# Designing a nanobody against a DUF2294 domain-containing protein

A phenylalanine in a helix offers its aromatic ring at this site, amid loops rich in polar and charged residues. It belongs to the target, a DUF2294 domain-containing protein from a Syntrophomonadaceae bacterium. All structures and binding outcomes here are computed predictions, not measurements.

Target sequence, possibly a single domain: MRVKIEGEISRAMTKYYREMLGKGPEETKVYIIEDMVLVRFRGILTRKEQQLVRTQRGCELVKEMRQVLRDSNIDEEERIIMDCTGFQVISSHCDLSTKTGEMVLIFIMDQNVGRIFSGKSCGKEMVISRHPL

Starting nanobody: QVKLEESGGGSVQAGGSLRLSCAASGHIYKIIAMGWFRQVPGKEREGVARIIAEDGDTWYADSVRDRFTISQDNAKNTVYLQMNSLKLEDTAIYYCTLLYYDDPDSDDPSLVWGQGTQVTVSS

This is the structural model for those sequences.
Amino acid sequence: MRVKIEGEISRAMTKYYREMLGKGPEETKVYIIEDMVLVRFRGILTRKEQQLVRTQRGCELVKEMRQVLRDSNIDEEERIIMDCTGFQVISSHCDLSTKTGEMVLIFIMDQNVGRIFSGKSCGKEMVISRHPL
Amino acid sequence: QVKLEESGGGSVQAGGSLRLSCAASGHIYKIIAMGWFRQVPGKEREGVARIIAEDGDTWYADSVRDRFTISQDNAKNTVYLQMNSLKLEDTAIYYCTLLYYDDPDSDDPSLVWGQGTQVTVSS
Repeated sequence: MRVKIEGEISRAMTKYYREMLGKGPEETKVYIIEDMVLVRFRGILTRKEQQLVRTQRGCELVKEMRQVLRDSNIDEEERIIMDCTGFQVISSHCDLSTKTGEMVLIFIMDQNVGRIFSGKSCGKEMVISRHPL
Repeated sequence: QVKLEESGGGSVQAGGSLRLSCAASGHIYKIIAMGWFRQVPGKEREGVARIIAEDGDTWYADSVRDRFTISQDNAKNTVYLQMNSLKLEDTAIYYCTLLYYDDPDSDDPSLVWGQGTQVTVSS
């Protein structure tokens, strides 16, 4: 039920990835759990990447390219999280599934932001953002 | 509608002190945390200090620990940053932040940023 903060993160991260890739994800979900901010993209593969992932070699190339892109942009992604939450990012982690076209980002925060942001509503559903192409 | 008014910035010689203030006004039910970030032009914004309103728990960047002290006056919705032993590297625009609820039944906090106040340290 953190529509404002999770919504702000979802919007900012979706915009960032759309600008970087030329086309945004089909869906972005944000979860704040304990000291973690999790960002899950669905439909993150471009059309060219969808063709490439039909073969094992293509999957390897797509994963490698995305890792290089992520490594070159990690500071900006972490800054987006810090600017949206007011808390510091200690470390971040990422994995892309070429099978499903999903990507998960995990940001480890300097405080238990899930508890700090949590009101009385434990276990509430996250804001789902859908984006036009 | 919620506004942050920063004050106390200015110029000081290295080794000197400044005290920044940031007062929050508008429709605020409960403050969760207040803090300070800074940005040197051409560089990335960085966190400086943060205080959690309920228990007074503080966080400081390594570069300012033992020199800067964050404190709060909950009755006035105000946070302070006492900056001692200032160095040339502390020159930056300092931004106040406020994390708050606007409704007693809400668990949907918002973060708001101040406009910034310049701190200049000269040798």

Numbering runs sequentially along each chain, not by an antibody scheme. Residues belong to the nanobody unless marked as the target's. Each candidate is made from the best design so far.

1. What do R50K and D57Y do in CDR2? R50 lies against target F87 and forms a salt bridge with target D110, while D57 hydrogen-bonds to target Q111. The calculation strongly disfavors the pair. No reliable binding arrangement emerges, perhaps because the shorter lysine and bulky tyrosine cannot reproduce those polar links.

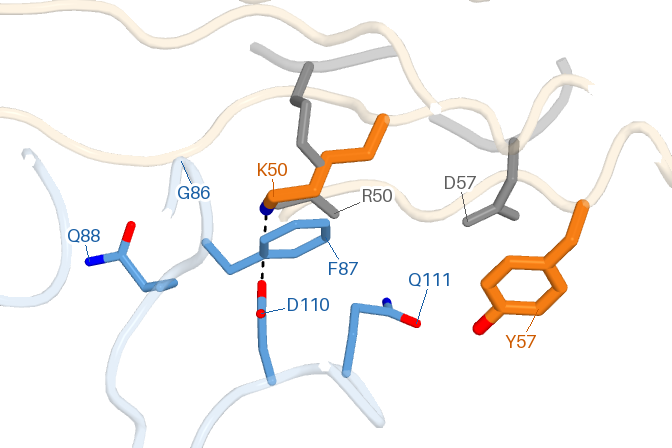
R50K and D57Y near target F87, D110 and Q111, with old side chains gray, new ones orange and target residues blue. Dashes in these pictures mark polar contacts in a single prediction; a bond that most other predictions lack is treated as absent in the text.

2. How do I52V, D102L and P109F fare? I52 contacts target Q111; in CDR3, D102 pairs with target K4, and P109 rests on target I5 and F117. The candidate scores far below the start and cannot be placed with confidence. Lost charge pairing or crowding by phenylalanine could be responsible.

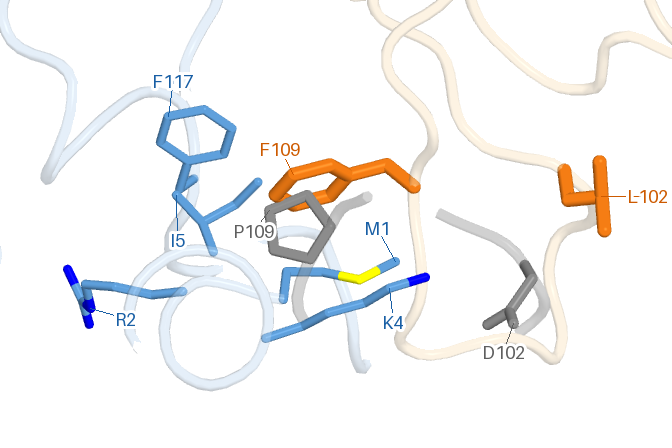
P109F and D102L beside target K4, I5 and F117.

3. What follows from K30R, S110W and L111M? K30 in CDR1 has no stable partner; in CDR3, S110 grazes target K4 and L111 meets target T85 and G86. The predicted effect is positive, and all three are carried forward. The nanobody shifts: W110 lies along target R2, V3 and K4, M111 forms a backbone hydrogen bond with target V3, and R30 skims target G119 and K120. The broad indole ring and backbone pairing plausibly secure the target's N-terminal segment.

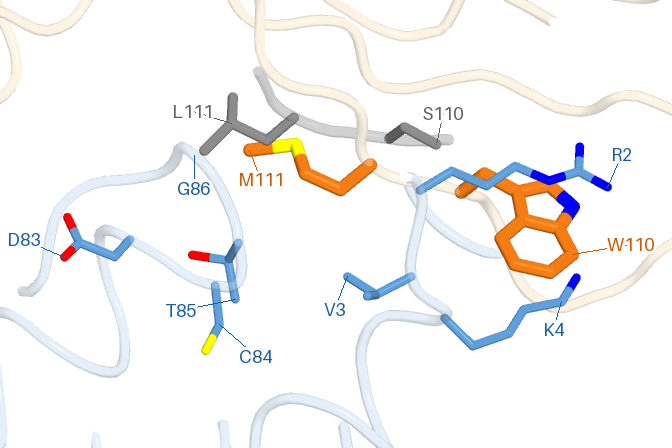
L111M and S110W with target R2, V3, K4, T85 and G86.

4. How do L99I and Y101N affect CDR3? L99 contacts target I5 and F117; Y101 leans on target F117 and hydrogen-bonds to the backbone of target F117 and S118. This candidate scores above the best design so far and replaces it. I99 retains target I5, N101 retains the bond to target F117, and R30 gains one to the backbone of target I116. The smaller asparagine may let neighboring loops settle.

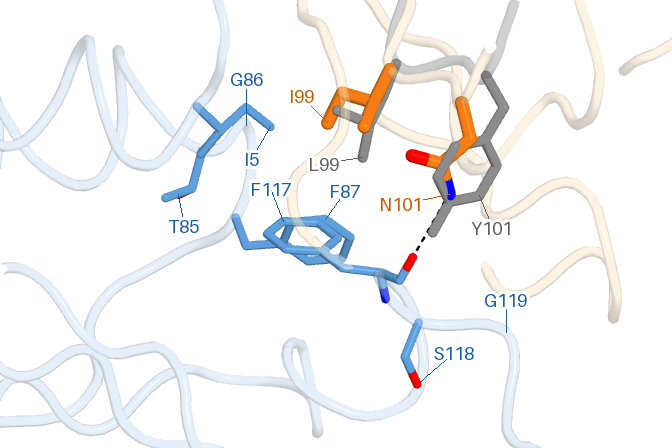
L99I and Y101N near target I5, F117 and S118.

5. What about Y29F, A33N and Y100L? In CDR1, Y29 brushes target I128 and A33 brushes target F87; Y100 hydrogen-bonds to target R2. The predicted effect is strongly negative, with no dependable pose. Leucine cannot make a side-chain hydrogen bond, and asparagine may not fit where alanine does.

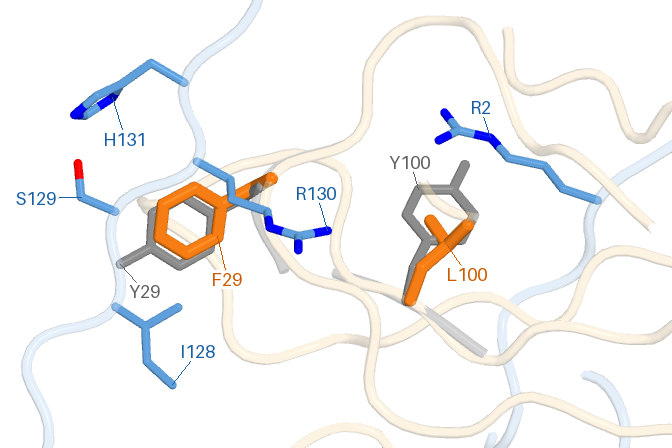
Y29F and Y100L laid onto the earlier design's pose, near target R2 and I128.

6. What happens with D102E and P109A? D102 now forms a salt bridge with target R2; P109 touches target I5 and F117 and pairs with the former's backbone. The calculation favors this candidate, and both mutations stay. E102 keeps the bridge, while A109 keeps the backbone bond and the contact with target F117. R30 and D107 gain hydrogen bonds to target S118, and S106 to target G119, though the bonds from Y100 to target R2 and S106 to target K4 disappear. Removing proline's constraint may help CDR3 fit.

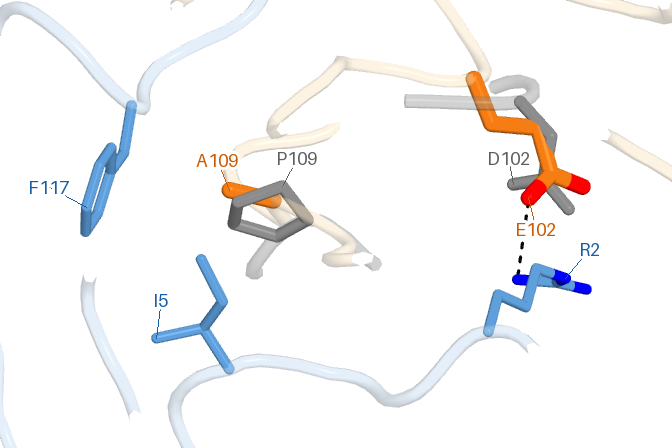
P109A and D102E with target R2, I5 and F117.

7. How do A33F, E54Q and W59H compare? A33 lightly contacts target F87, while in CDR2, E54 meets target M126 and W59 meets target Q88. The candidate scores far below the best design so far. F33 presses on target T85 and G86, Q54 loses contact, and H59 hydrogen-bonds to target Q88. The pose moves, possibly pushed by the added bulk at 33.

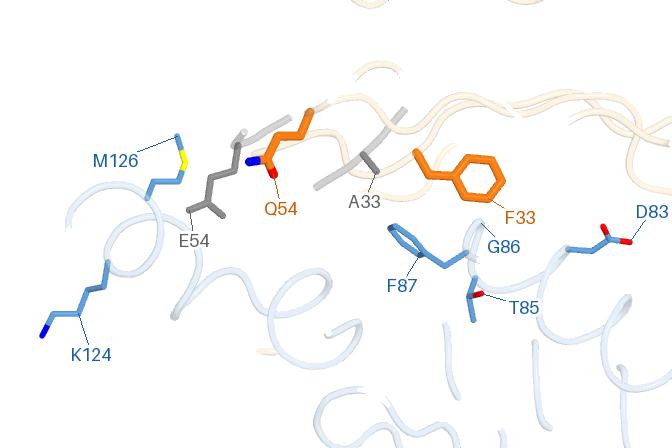
A33F and E54Q near target T85, G86, F87 and M126.

8. What comes of I32Y, N101Q and A109V? I32 sits against target I116 and F117, N101 bonds to the backbone of target F117, and A109 touches that same residue. The set is heavily disfavored. Y32 adds a bond to that backbone and V109 adds packing against target I5, but Q101 disengages and the nanobody shifts. Enlarging all three side chains may overcrowd this patch.

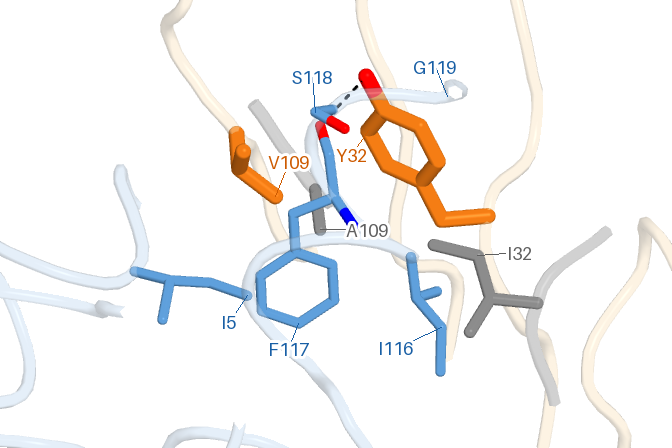
A109V and I32Y around target I5, I116 and F117.

9. What do D103Y, D105E and D107P do in CDR3? D103 and D105 graze target G119 and K120, respectively; D107 hydrogen-bonds to target S118 and pairs with target K120. The predicted effect is about neutral, and the mutations are not kept. Y103 and E105 lack steady partners, and P107 only skims target F117 and S118, suggesting that these aspartates contribute little.

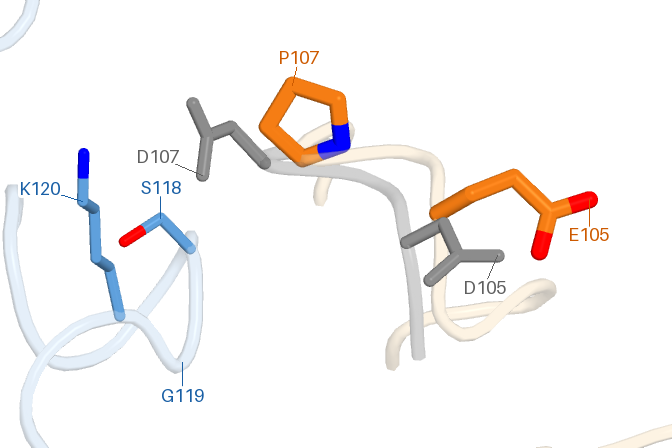
D107P and D105E beside target S118, G119 and K120.

10. How do R30H and R50S fare? R30 hydrogen-bonds to the backbone of target I116 and S118, and R50 engages target F87 and D110. The calculation strongly disfavors the change. In an altered pose, H30 has no lasting contact and S50 just reaches target G86. Both probably lack arginine's length and charge, though their effects cannot be separated.

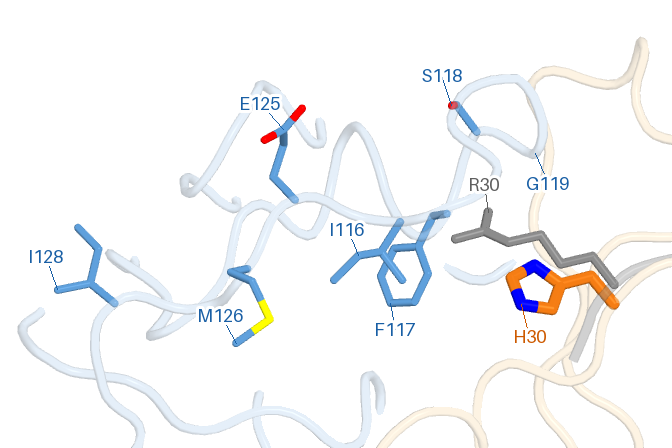
R30H near target I116, F117 and S118.

11. What about D57N and D107E? D57 bonds to target Q111, and D107 to target S118 and K120. The candidate scores roughly level with the best design so far, which stays. N57 preserves the hydrogen bond and E107 the salt bridge to target K120, so position 57 seems not to need a charge.

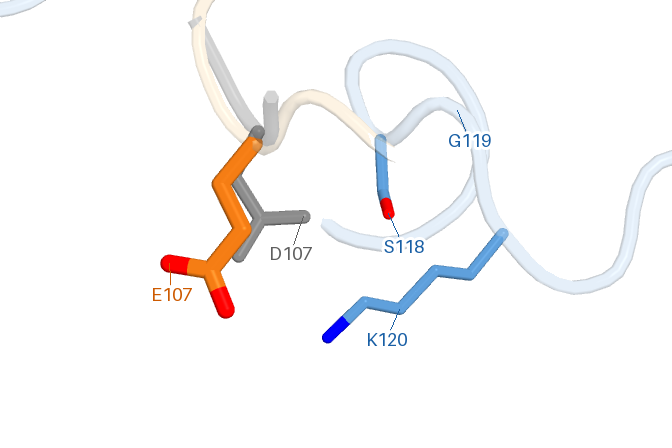
D107E with target S118, G119 and K120.

12. What follows from I52F, W59R and P104W? I52 contacts target F87 and Q111, W59 rests on target Q88, and P104 brushes target G119 and K120. The predicted effect is sharply negative. The nanobody repositions, leaving F52 grazing target Q111, R59 grazing target H131 and P132, and W104 unengaged. The fit of CDR2 is probably disrupted.

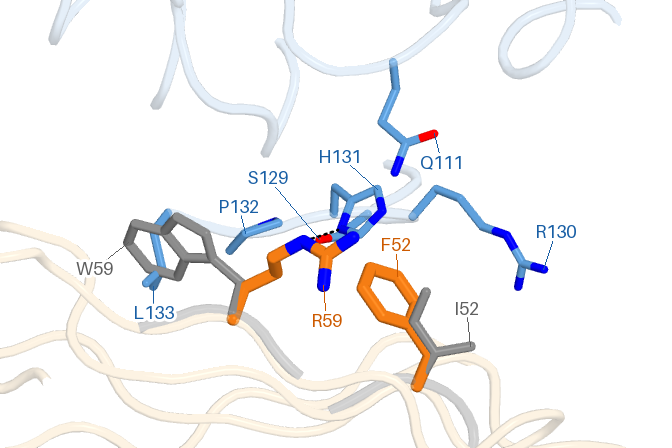
I52F and W59R near target Q111, H131 and P132, with the old binder laid onto the new pose.

13. How do I28A and R50N compare? I28 lightly touches target I128, S129 and R130; R50 lies on target F87 and bridges to target D110. This pair scores far below the best design so far. A28 remains peripheral, and N50 bonds to the backbone of target G86 instead. Losing arginine's contacts is the likelier cause.

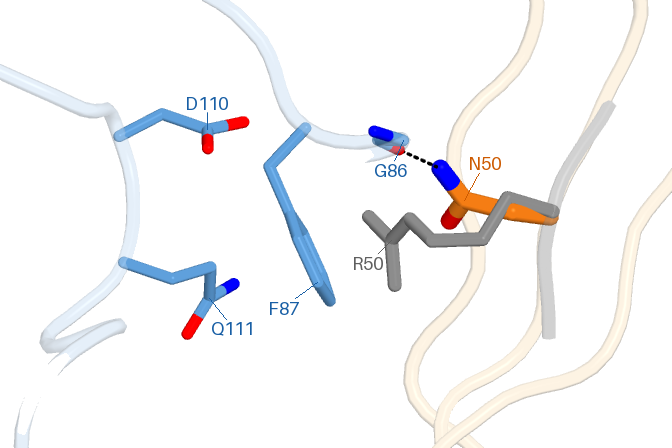
R50N beside target G86, F87 and D110.

14. What happens with R30E and M111L? R30 bonds to the backbone of target I116 and S118; M111 pairs with the backbone of target V3 and contacts target I5. The candidate is strongly disfavored. L111 keeps the pairing but leans on target V3 instead, and E30 finds no steady partner. Glutamate cannot donate hydrogen bonds to backbone carbonyls, which may explain much of the loss.

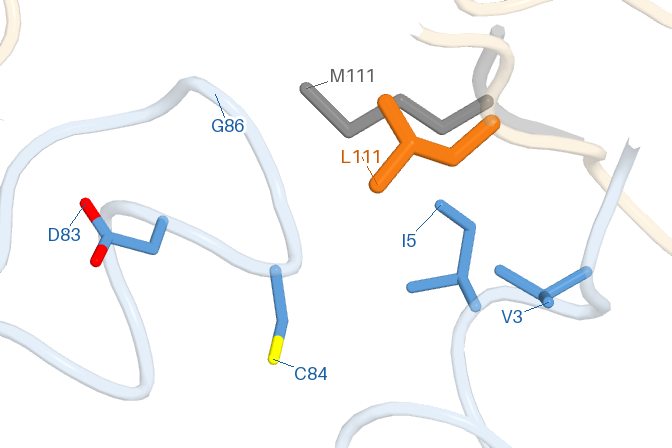
M111L near target V3 and I5.

15. What do D57R and Y100G do? D57 hydrogen-bonds to target Q111, and Y100 now only brushes target R2. The predicted effect is strongly negative, and no trustworthy pose remains to explain it. Arginine may be too large at 57, or glycine may loosen CDR3.

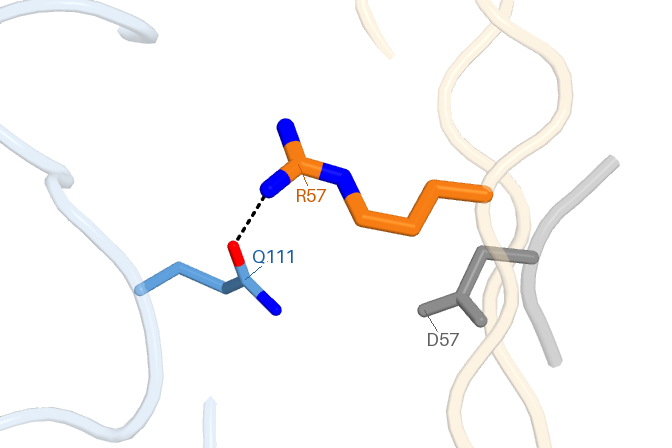
D57R with target Q111.

16. What comes of I52T, D103E and A109R? I52 meets target F87 and Q111, D103 skims target G119, and A109 engages target I5 and F117. The calculation heavily disfavors the trio. R109 adds a salt bridge to target E6 and E103 changes little, but T52 only grazes target F87, and D107 loses its bond to target S118. Reduced hydrophobic contact at 52 or bulk at 109 may outweigh the new bridge.

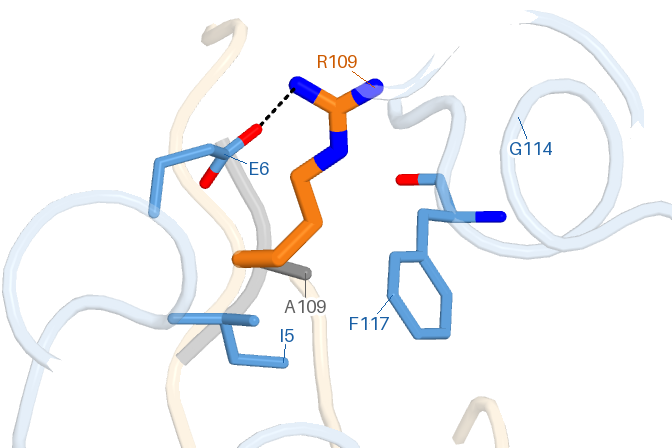
A109R near target I5, E6 and F117.

17. How do R50H, Y100T and P104N fare? R50 engages target F87 and D110, Y100 grazes target R2, and P104 grazes target G119 and K120. They score far below the best design so far. T100 loses contact and N104 stays marginal. H50 still meets target F87 and bonds to the backbone of target G86, but the salt bridge is gone, again a likely cost.

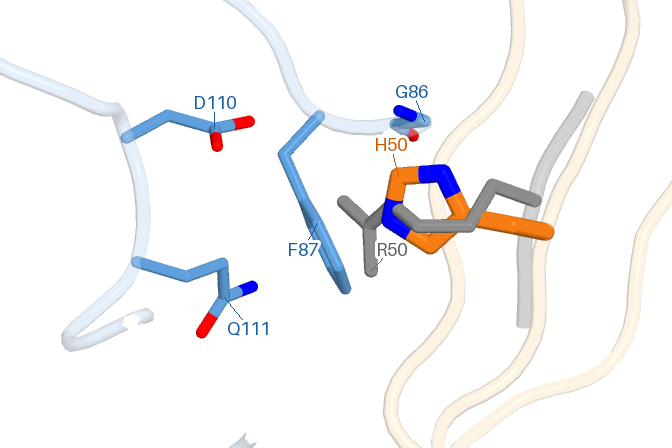
R50H with target G86, F87 and D110.

18. What about Y29F, R30E and M111F? Y29 skims target G119, I128 and S129, R30 bonds to target I116 and S118, and M111 engages target V3 and I5. The predicted effect is strongly negative. F111 keeps those contacts and adds target T85, while F29 disengages, E30 merely brushes target G119, and N101 loses its bond to target F117. The missing arginine is again a plausible cause.

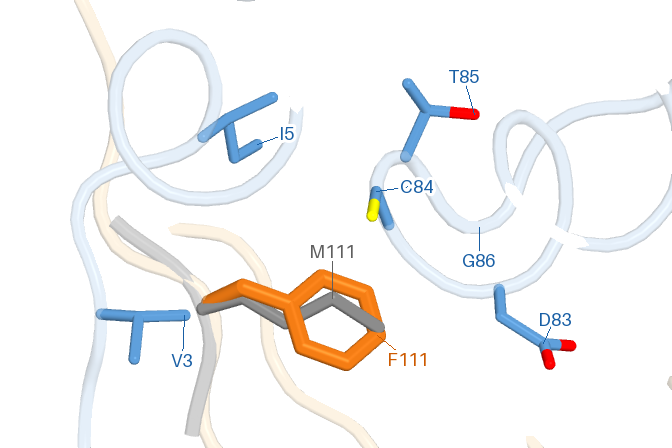
M111F beside target V3, I5 and T85.

The best design overall is candidate 6, which scores far above the start and carries K30R, L99I, Y101N, D102E, P109A, S110W and L111M.

Final nanobody: QVKLEESGGGSVQAGGSLRLSCAASGHIYRIIAMGWFRQVPGKEREGVARIIAEDGDTWYADSVRDRFTISQDNAKNTVYLQMNSLKLEDTAIYYCTLIYNEDPDSDDAWMVWGQGTQVTVSS

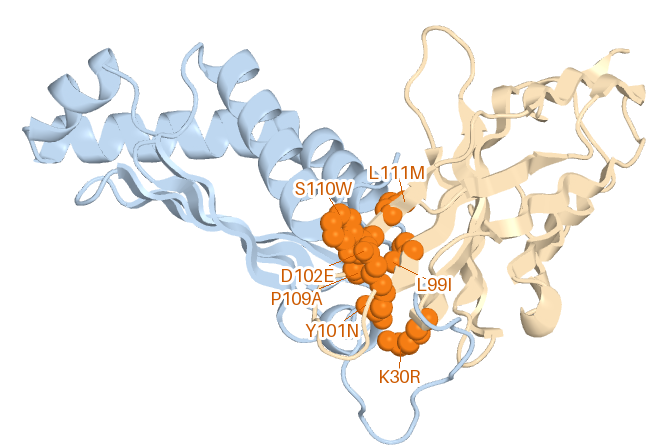
The whole final complex, with the target pale blue, the binder pale orange and side chains that differ from the start as orange spheres.

The predictions favor a CDR3 that pairs backbone to backbone with target V3 and I5 through positions 111 and 109. Around this pairing they favor a broad aromatic at 110, flexible methionine at 111 and acidic residues at 102 and 108 facing target R2 and K4. Target F117 is best surrounded by compact side chains: I32, I99, N101 and A109.

Outside CDR3, the predictions favor arginine at 30, donating hydrogen bonds to the target backbone, and at 50, reaching target D110. I52 and W59 supply packing against target F87 and Q88, and a short polar residue at 57 bonds to target Q111. Positions 103, 105 and 107 appear tolerant.

Candidates that replace either arginine or Y100, enlarge A33 or put bulk at 57 or 109 are all disfavored, even when they gain contacts. Because the mutations come in groups, each of these preferences remains an inference.